Interviewer: The target is a 3-hydroxyacyl-ACP dehydratase from unclassified Flavobacteriales, possibly a single domain of it: MLINDFFTISDVNNEEGTIEAKIQLNASHQIFEGHFPENPITPGVVQIQIVKEIIESVLERTCLLKEMGRCKFMAILNPNENKEINIVLKHSIEDDILKISAQGSSIDKSVTFFKFNAKYA

The starting binder is a nanobody: QVQLVESGGGLVQSGDSLRLSCTASGRTLYAYAMGWYRQAPGKRRELVADIRITGRTNYADSVKGRFTISRDNTKDTVYLQMNSLKPEDTAVYYCNAHYPPSGEEYWGKGTQVTVSS

Structure prediction before any mutation:
Amino acid sequence: MLINDFFTISDVNNEEGTIEAKIQLNASHQIFEGHFPENPITPGVVQIQIVKEIIESVLERTCLLKEMGRCKFMAILNPNENKEINIVLKHSIEDDILKISAQGSSIDKSVTFFKFNAKYA
Amino acid sequence: QVQLVESGGGLVQSGDSLRLSCTASGRTLYAYAMGWYRQAPGKRRELVADIRITGRTNYADSVKGRFTISRDNTKDTVYLQMNSLKPEDTAVYYCNAHYPPSGEEYWGKGTQVTVSS
């Protein structure tokens, strides 16, 4: 579990099918052992896991990833350069399937780190 | 070790206000739902109020309009502002933190609130 270990939620809301979160990243986390000290790279699978854990915390349920679509990692997420990031999740439920459109960006929104769609059971 | 420490309880008169505080220590509980339960002598422990990580709140019908729950994540603290207190509000008030996806849960030791008529 990455929440409260690799990242913390500093602000979050869930209004009209949209979760908006600010998260703080732990640049000193053991997942970066072996990286160059100034250029830690957050793996794409970690970014996907962060989104899942935000969903679980906010919607107060467990989630099992069933399908991933349109997944793009558009910039390197270096926690030394961006200690805090924005995450926006558009969510809906259809036939007991949770559908998510996810985007992560810098606080000033000048950089987009990832976008993907996913379905969870 | 995670500890929840309540404060702000005491003896007050009917119609008075009190503010309870509960501070978490040992780790950050930002993703946890936090709240207050109370137990009067001879009664079941009941939910008073809780607040979710989004700021969404729930209240027992008996306290709606009189009690307000809030949280300050920078201090790992949840507050219960209790206005217009009644003798029926006399109870031990317990702080609770729980993580809904897993059911992981912590309780404080409780703080006594006594409201005299």

Where do they meet?

Designer: At a patch combining a helix, strands and loops. With each chain numbered sequentially, the binder's CDR1 sets Thr28 by the target's Asn4, Tyr30 against Ile9 and Ala31 against Ile3. In CDR2, Arg52 pairs with the target's Glu60, Ile53 rests on Val12 and Ser57, and Thr54 on Asn13. In CDR3, Tyr99 meets the target's Met1 and Ser57, Pro100 meets Glu60, and Pro101 meets Glu56. All structures and binding effects here are computed predictions, not measurements.

Interviewer: Would the Arg52→Leu mutant improve on the starting design?

Designer: No, it is a large predicted setback. Arg52 forms a salt bridge with the target's Glu60, and with leucine there is no reliable bound pose. Leucine is shorter and uncharged, so the lost charge pairing is the likely cause.

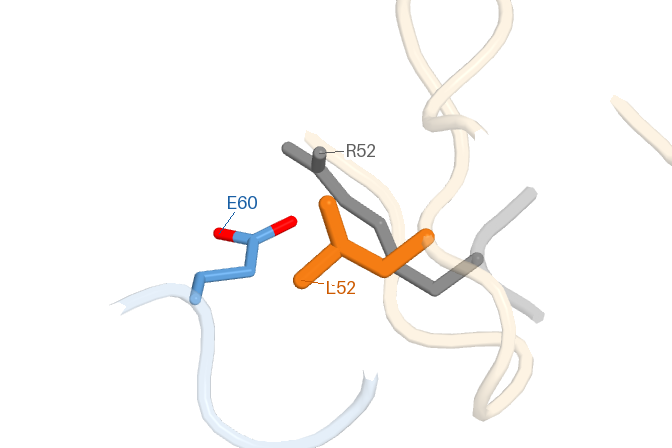
Arg52→Leu beside the target's Glu60, with the old side chain gray, the new one orange and target residues blue. Throughout, dashed lines are the polar contacts of just the one model drawn; some don't hold up in repeat predictions, and the text doesn't count them.

Interviewer: Verdict on Arg52→Tyr/Pro101→Tyr?

Designer: Highly detrimental in the prediction, with no dependable pose. Tyrosine cannot replace the salt bridge to the target's Glu60, and it is much bulkier than the proline lying against Glu56. Either swap could be responsible.

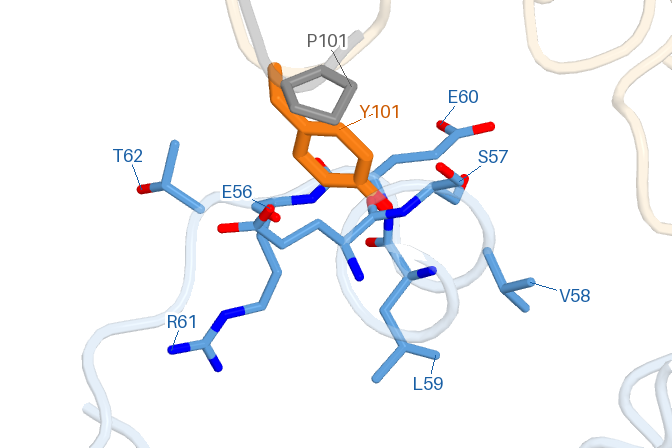
Pro101→Tyr laid onto the earlier design's pose, by the target's Glu56 through Thr62.

Interviewer: Is Tyr99→Val predicted to be better, worse or a tie?

Designer: A tie. Tyrosine touches the target's Met1 and hydrogen-bonds to Ser57, whereas valine only grazes Met1, Ile3 and Asn4. The binder's Thr28 also loses its backbone hydrogen bond to Asn4. Those bonds appear dispensable here, but the swap gains nothing, so Tyr99 stays.

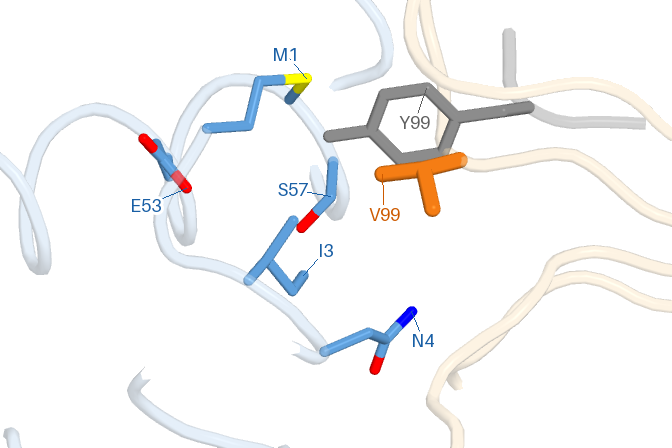
Tyr99→Val with the target's Met1, Ile3, Asn4, Glu53 and Ser57.

Interviewer: Is predicted binding lower or higher after Ile53→Lys?

Designer: Much lower. Isoleucine nestles against the target's Val12 and Ser57, while the lysine mutant finds no convincing placement. A charged side chain is probably costly to bury in this largely nonpolar spot.

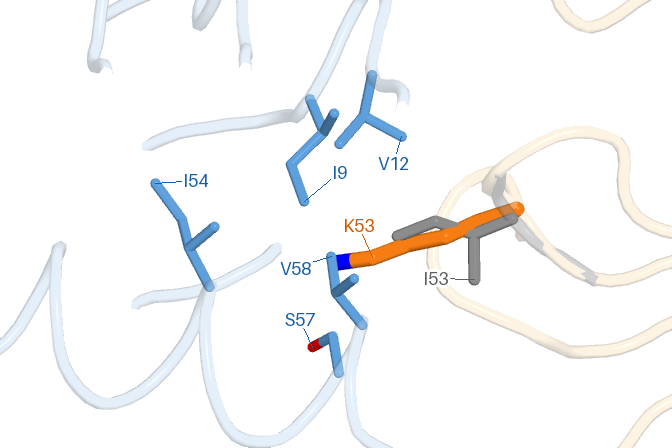
Ile53→Lys laid onto the earlier design's pose, near the target's Ile9, Val12, Ile54, Ser57 and Val58.

Interviewer: Does the nanobody bind better with Ala33→Val, in CDR1?

Designer: Yes, it is predicted to, and this becomes the working design. Alanine has no consistent target contact, and valine just brushes Glu60. The binder's Ile53 also picks up the target's Ile9. With so little direct contact, valine may help by supporting the neighboring loops.

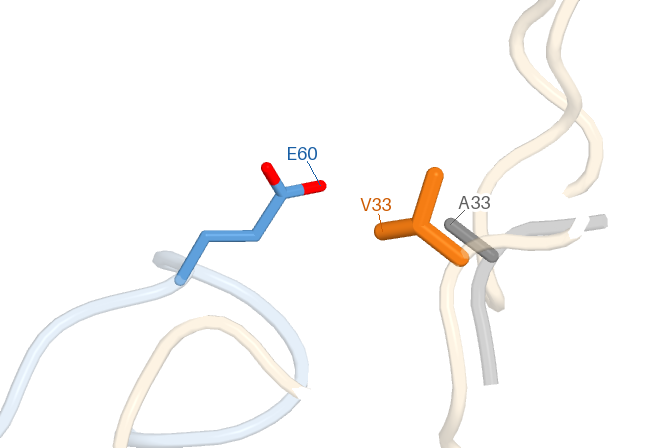
Ala33→Val near the target's Glu60.

Interviewer: Does predicted binding rise after Pro100→Arg?

Designer: No, it falls. Arginine keeps proline's contact with the target's Glu60 and adds a salt bridge, but the binder's Ile53 loses its contact with Val58. Proline restricts the backbone, and that restraint on CDR3 may be worth more than another charge pair.

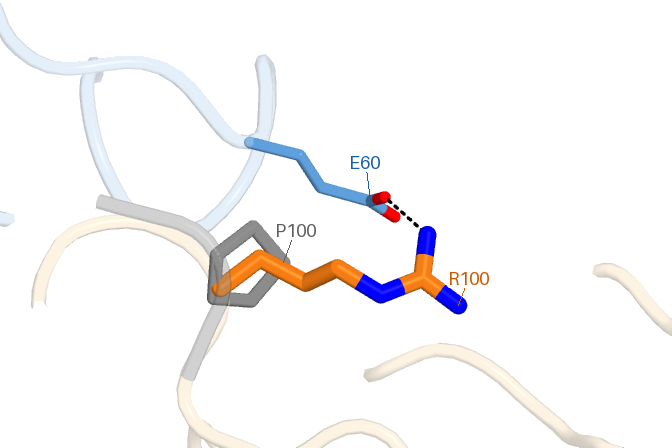
Pro100→Arg beside the target's Glu60.

Interviewer: Would Ile53→Thr/Pro100→Asn improve the working design?

Designer: No, the prediction is a severe setback, without a trustworthy pose. Threonine brings a hydroxyl to where isoleucine meets the target's Ile9, Val12 and Val58, and asparagine replaces the rigid ring by Glu60. This mutant cannot separate the two effects.

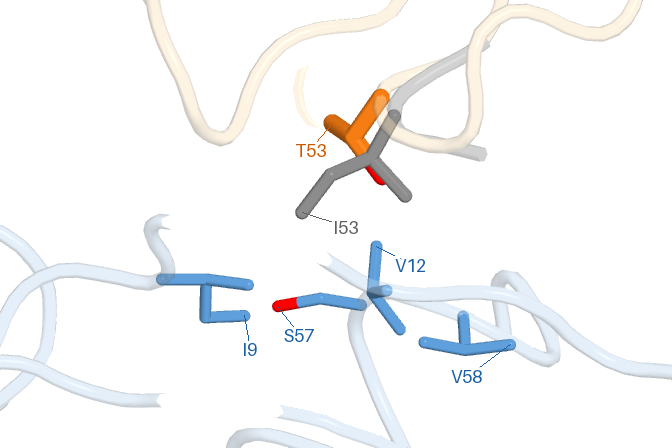
Ile53→Thr laid onto the earlier design's pose, with the target's Ile9, Val12, Ser57 and Val58.

Interviewer: What is the verdict on Ile53→Ala/Pro100→Tyr?

Designer: Predicted to be very detrimental, and the placement is again uncertain. Alanine is probably too small to cover the target's Ile9, Val12 and Val58, while tyrosine trades proline's stiffness for bulk by Glu60. Both could contribute.

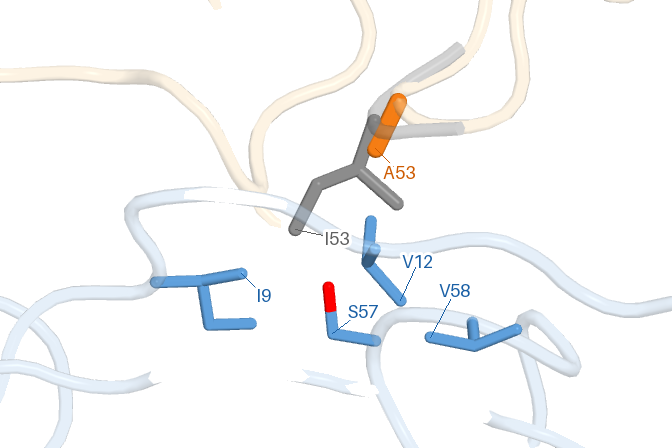
Ile53→Ala with the target's Ile9, Val12, Ser57 and Val58.

Interviewer: How would you tag Tyr30→Phe: better, worse or tie?

Designer: A predicted tie. In the working design, tyrosine only skims the target's Asn4 and Ile9. Phenylalanine sits more fully against Ile9 to no clear benefit, which suggests that neither the tyrosine hydroxyl nor closer ring contact counts for much. Tyr30 stays in this comparison.

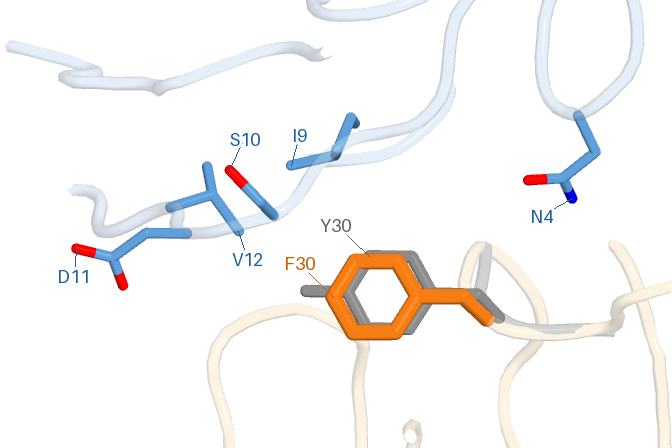
Tyr30→Phe by the target's Asn4 and Ile9 through Val12.

Interviewer: With Thr28→Arg/Tyr99→Asn, is binding lower or higher?

Designer: Far lower, by the prediction. Thr28 touches the target's Asn4 and hydrogen-bonds to it through the backbone, while Tyr99 bonds to Ser57 and touches Met1. The mutant has no credible pose in which to follow these contacts, and neither swap can be singled out.

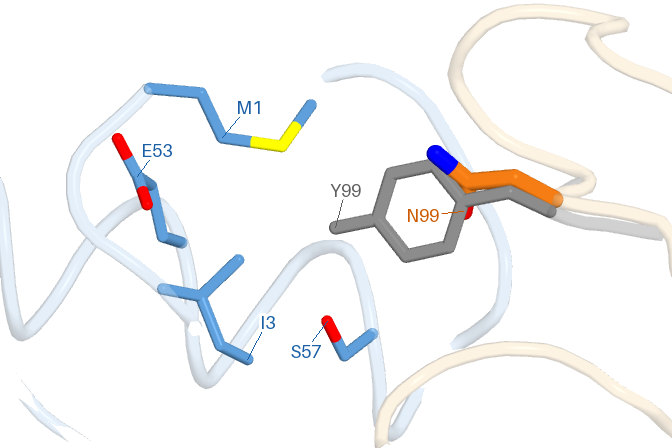
Tyr99→Asn with the target's Met1, Ile3, Glu53 and Ser57.

Interviewer: Is the binder expected to bind better with Tyr30→Ser?

Designer: Yes, better, and the working design now carries Ser30 along with Val33. The ring's glancing contacts with the target's Asn4 and Ile9 give way to a hydrogen bond to the Ile9 backbone. A short side chain seems able to bring its hydroxyl to the strand as tyrosine cannot. The binder's Ile53 loses Ile9, so that contact is apparently not essential.

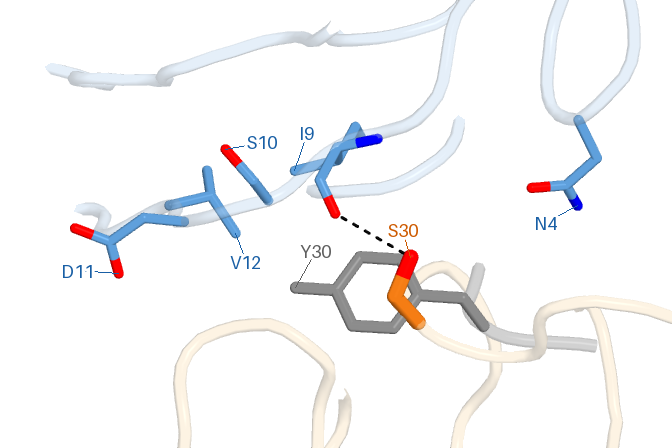
Tyr30→Ser by the target's Asn4 and Ile9 through Val12.

Interviewer: Does binding rise after Pro100→Asn on its own?

Designer: No, predicted binding falls sharply. Asparagine still lies against the target's Glu60 and even hydrogen-bonds to it, so the contacts don't explain the drop. As with arginine, an added polar interaction comes with a worse result, which points to proline's role in shaping the loop.

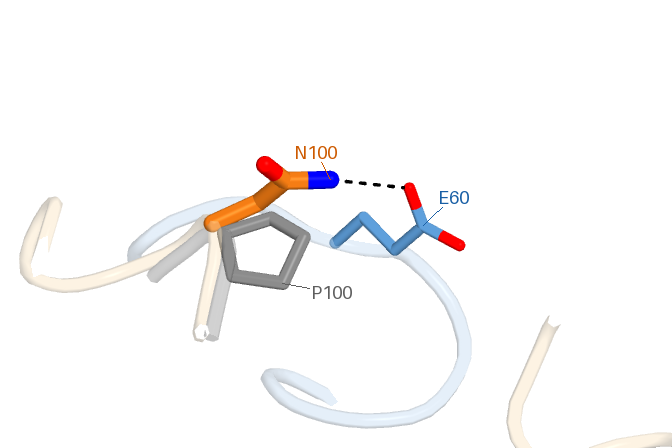
Pro100→Asn beside the target's Glu60.

Interviewer: Would moving to Ala31→Ile/Gly55→Lys be an improvement?

Designer: Yes, a predicted improvement, and both swaps join the working design. Alanine touches the target's Ile3, while the larger isoleucine reaches Asn4 as well. Position 55, in CDR2, makes no lasting contact as glycine or lysine. Fuller packing at 31 is a plausible explanation, but neither swap is tested alone.

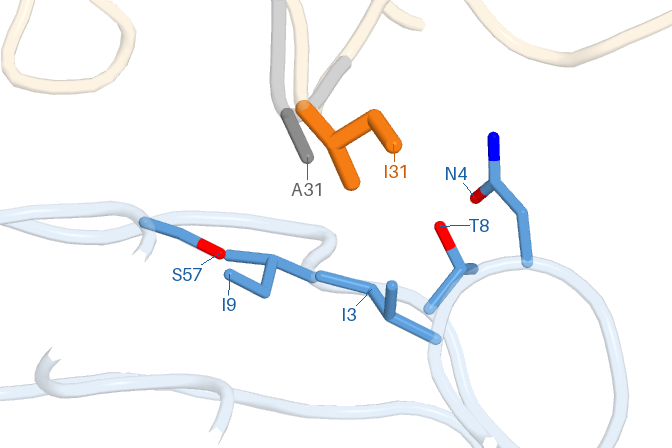
Ala31→Ile with the target's Ile3, Asn4, Thr8, Ile9 and Ser57.

Interviewer: And the verdict on Tyr99→Asn/Pro100→Glu?

Designer: Strongly detrimental, as predicted binding goes. Tyrosine rests on the target's Ser57 and hydrogen-bonds to it, but asparagine hardly reaches it. Glutamate keeps the contact with Glu60, though it removes the proline and puts like charges together. Repulsion and a looser loop are plausible causes, with each swap's share unknown.

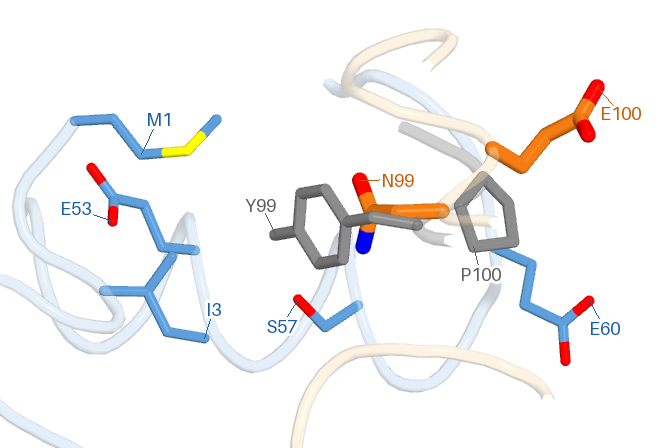
Tyr99→Asn/Pro100→Glu with the target's Met1, Ile3, Glu53, Ser57 and Glu60.

Interviewer: Better, worse or tie for Tyr32→Arg/Pro101→Phe?

Designer: Much worse in the prediction, with no well-defined pose. Tyr32, in CDR1, only lightly touches the target's Asn4, and Pro101 lies against Glu56. Adding a charge to one loop and replacing a proline with a large ring in another could each disturb the fit.

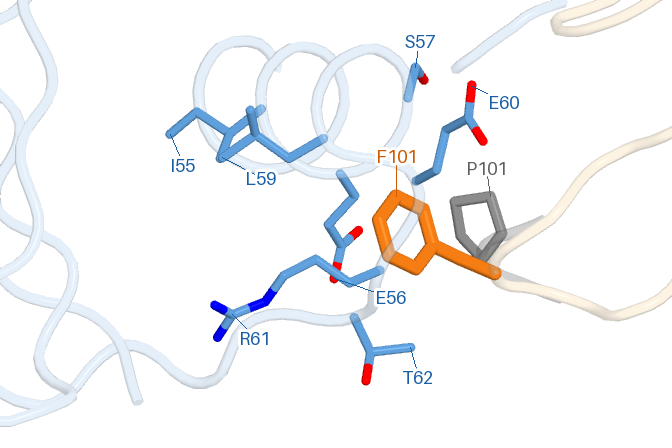
Pro101→Phe laid onto the earlier design's pose, by the target's Ile55 through Ser57 and Leu59 through Thr62.

Interviewer: Does Ile53→Leu leave predicted binding lower or higher?

Designer: Lower. Leucine keeps the target's Val12 and Ser57 but misses Val58. The binder's Ser30 trades its bond to the Ile9 backbone for one to Asn4, and Ile31 loses Asn4. Tyr99 gains the target's Met1 and Pro101 gains Glu60, without making up the difference. Since leucine matches isoleucine in size and greasiness, the position of the branch seems to matter.

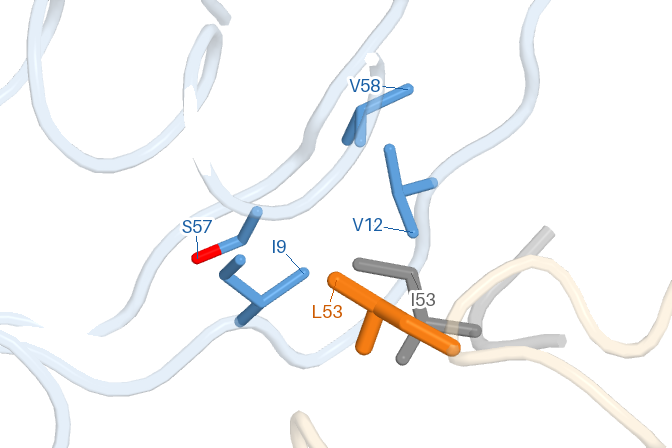
Ile53→Leu with the target's Ile9, Val12, Ser57 and Val58.

Interviewer: Does the binder do better with Tyr32→Ile?

Designer: No, it is predicted to bind far worse. In place of tyrosine's faint contact with the target's Asn4, isoleucine meets Ser57, and the pose moves. The binder's Pro101 gains Glu60, but Ile31 loses Ile3 and Asn4, and Ile53 loses Val58. The tyrosine may be holding its neighbors in position.

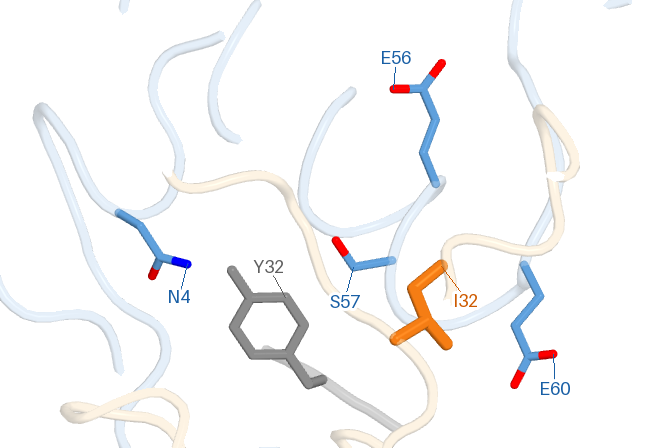
Tyr32→Ile with the target's Asn4, Glu56, Ser57 and Glu60.

Interviewer: Does computed binding rise after Tyr32→Asp?

Designer: No, it falls steeply, and the pose can't be assigned with confidence. Losing a light touch on the target's Asn4 hardly explains that. Aspartate adds negative charge near an acidic helix, but uncharged isoleucine also fares badly, so the missing ring is the likelier shared cause.

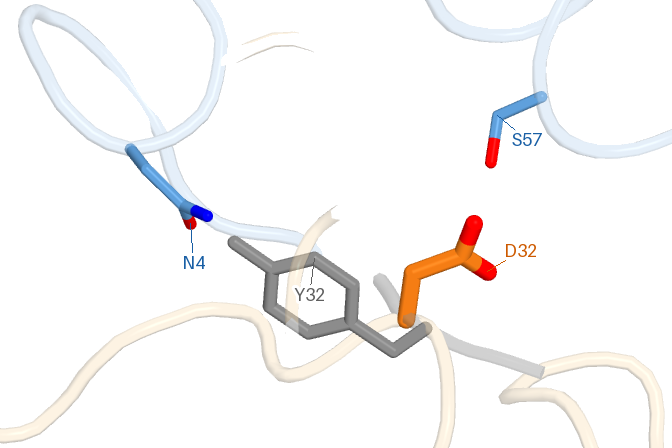
Tyr32→Asp near the target's Asn4 and Ser57.

Interviewer: Which design is the best overall?

Designer: The one carrying Tyr30→Ser/Ala31→Ile/Ala33→Val/Gly55→Lys. It has a confidently modelled interface and is predicted to bind far better than the start. Its sequence is: QVQLVESGGGLVQSGDSLRLSCTASGRTLSIYVMGWYRQAPGKRRELVADIRITKRTNYADSVKGRFTISRDNTKDTVYLQMNSLKPEDTAVYYCNAHYPPSGEEYWGKGTQVTVSS

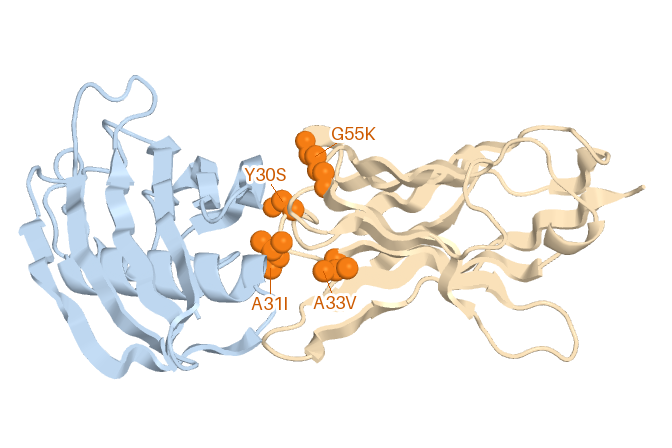
The whole final complex, with the target pale blue, the binder pale orange and side chains that differ from the start as orange spheres.

Interviewer: What does this target want from a binder?

Designer: The predictions favor a positive charge and a closely fitted nonpolar side chain in CDR2: Arg52 for the target's Glu60, and Ile53 for Val12, Ser57 and Val58. Beside them, the binder's Thr54 covers Asn13.

In CDR1, they favor a small hydroxyl-bearing side chain at 30, where serine ends up hydrogen-bonded to the target's Thr8 and the Ile9 backbone. The binder's Tyr32 and Val33 seem to serve mainly as supports. Ile31 covers the target's Ile3 and Asn4, though its benefit is inseparable from that of the binder's Lys55.

In CDR3, they favor Pro100 against the target's Glu60. The binder's Pro101, against Glu56, is only replaced alongside other swaps, so its importance is less certain. Position 99 accepts valine about as well as tyrosine in the starting design.

They argue against removing the charge at 52, putting lysine or even leucine at 53, giving up the ring at 32, or trading Pro100 for an extra polar bond to the target.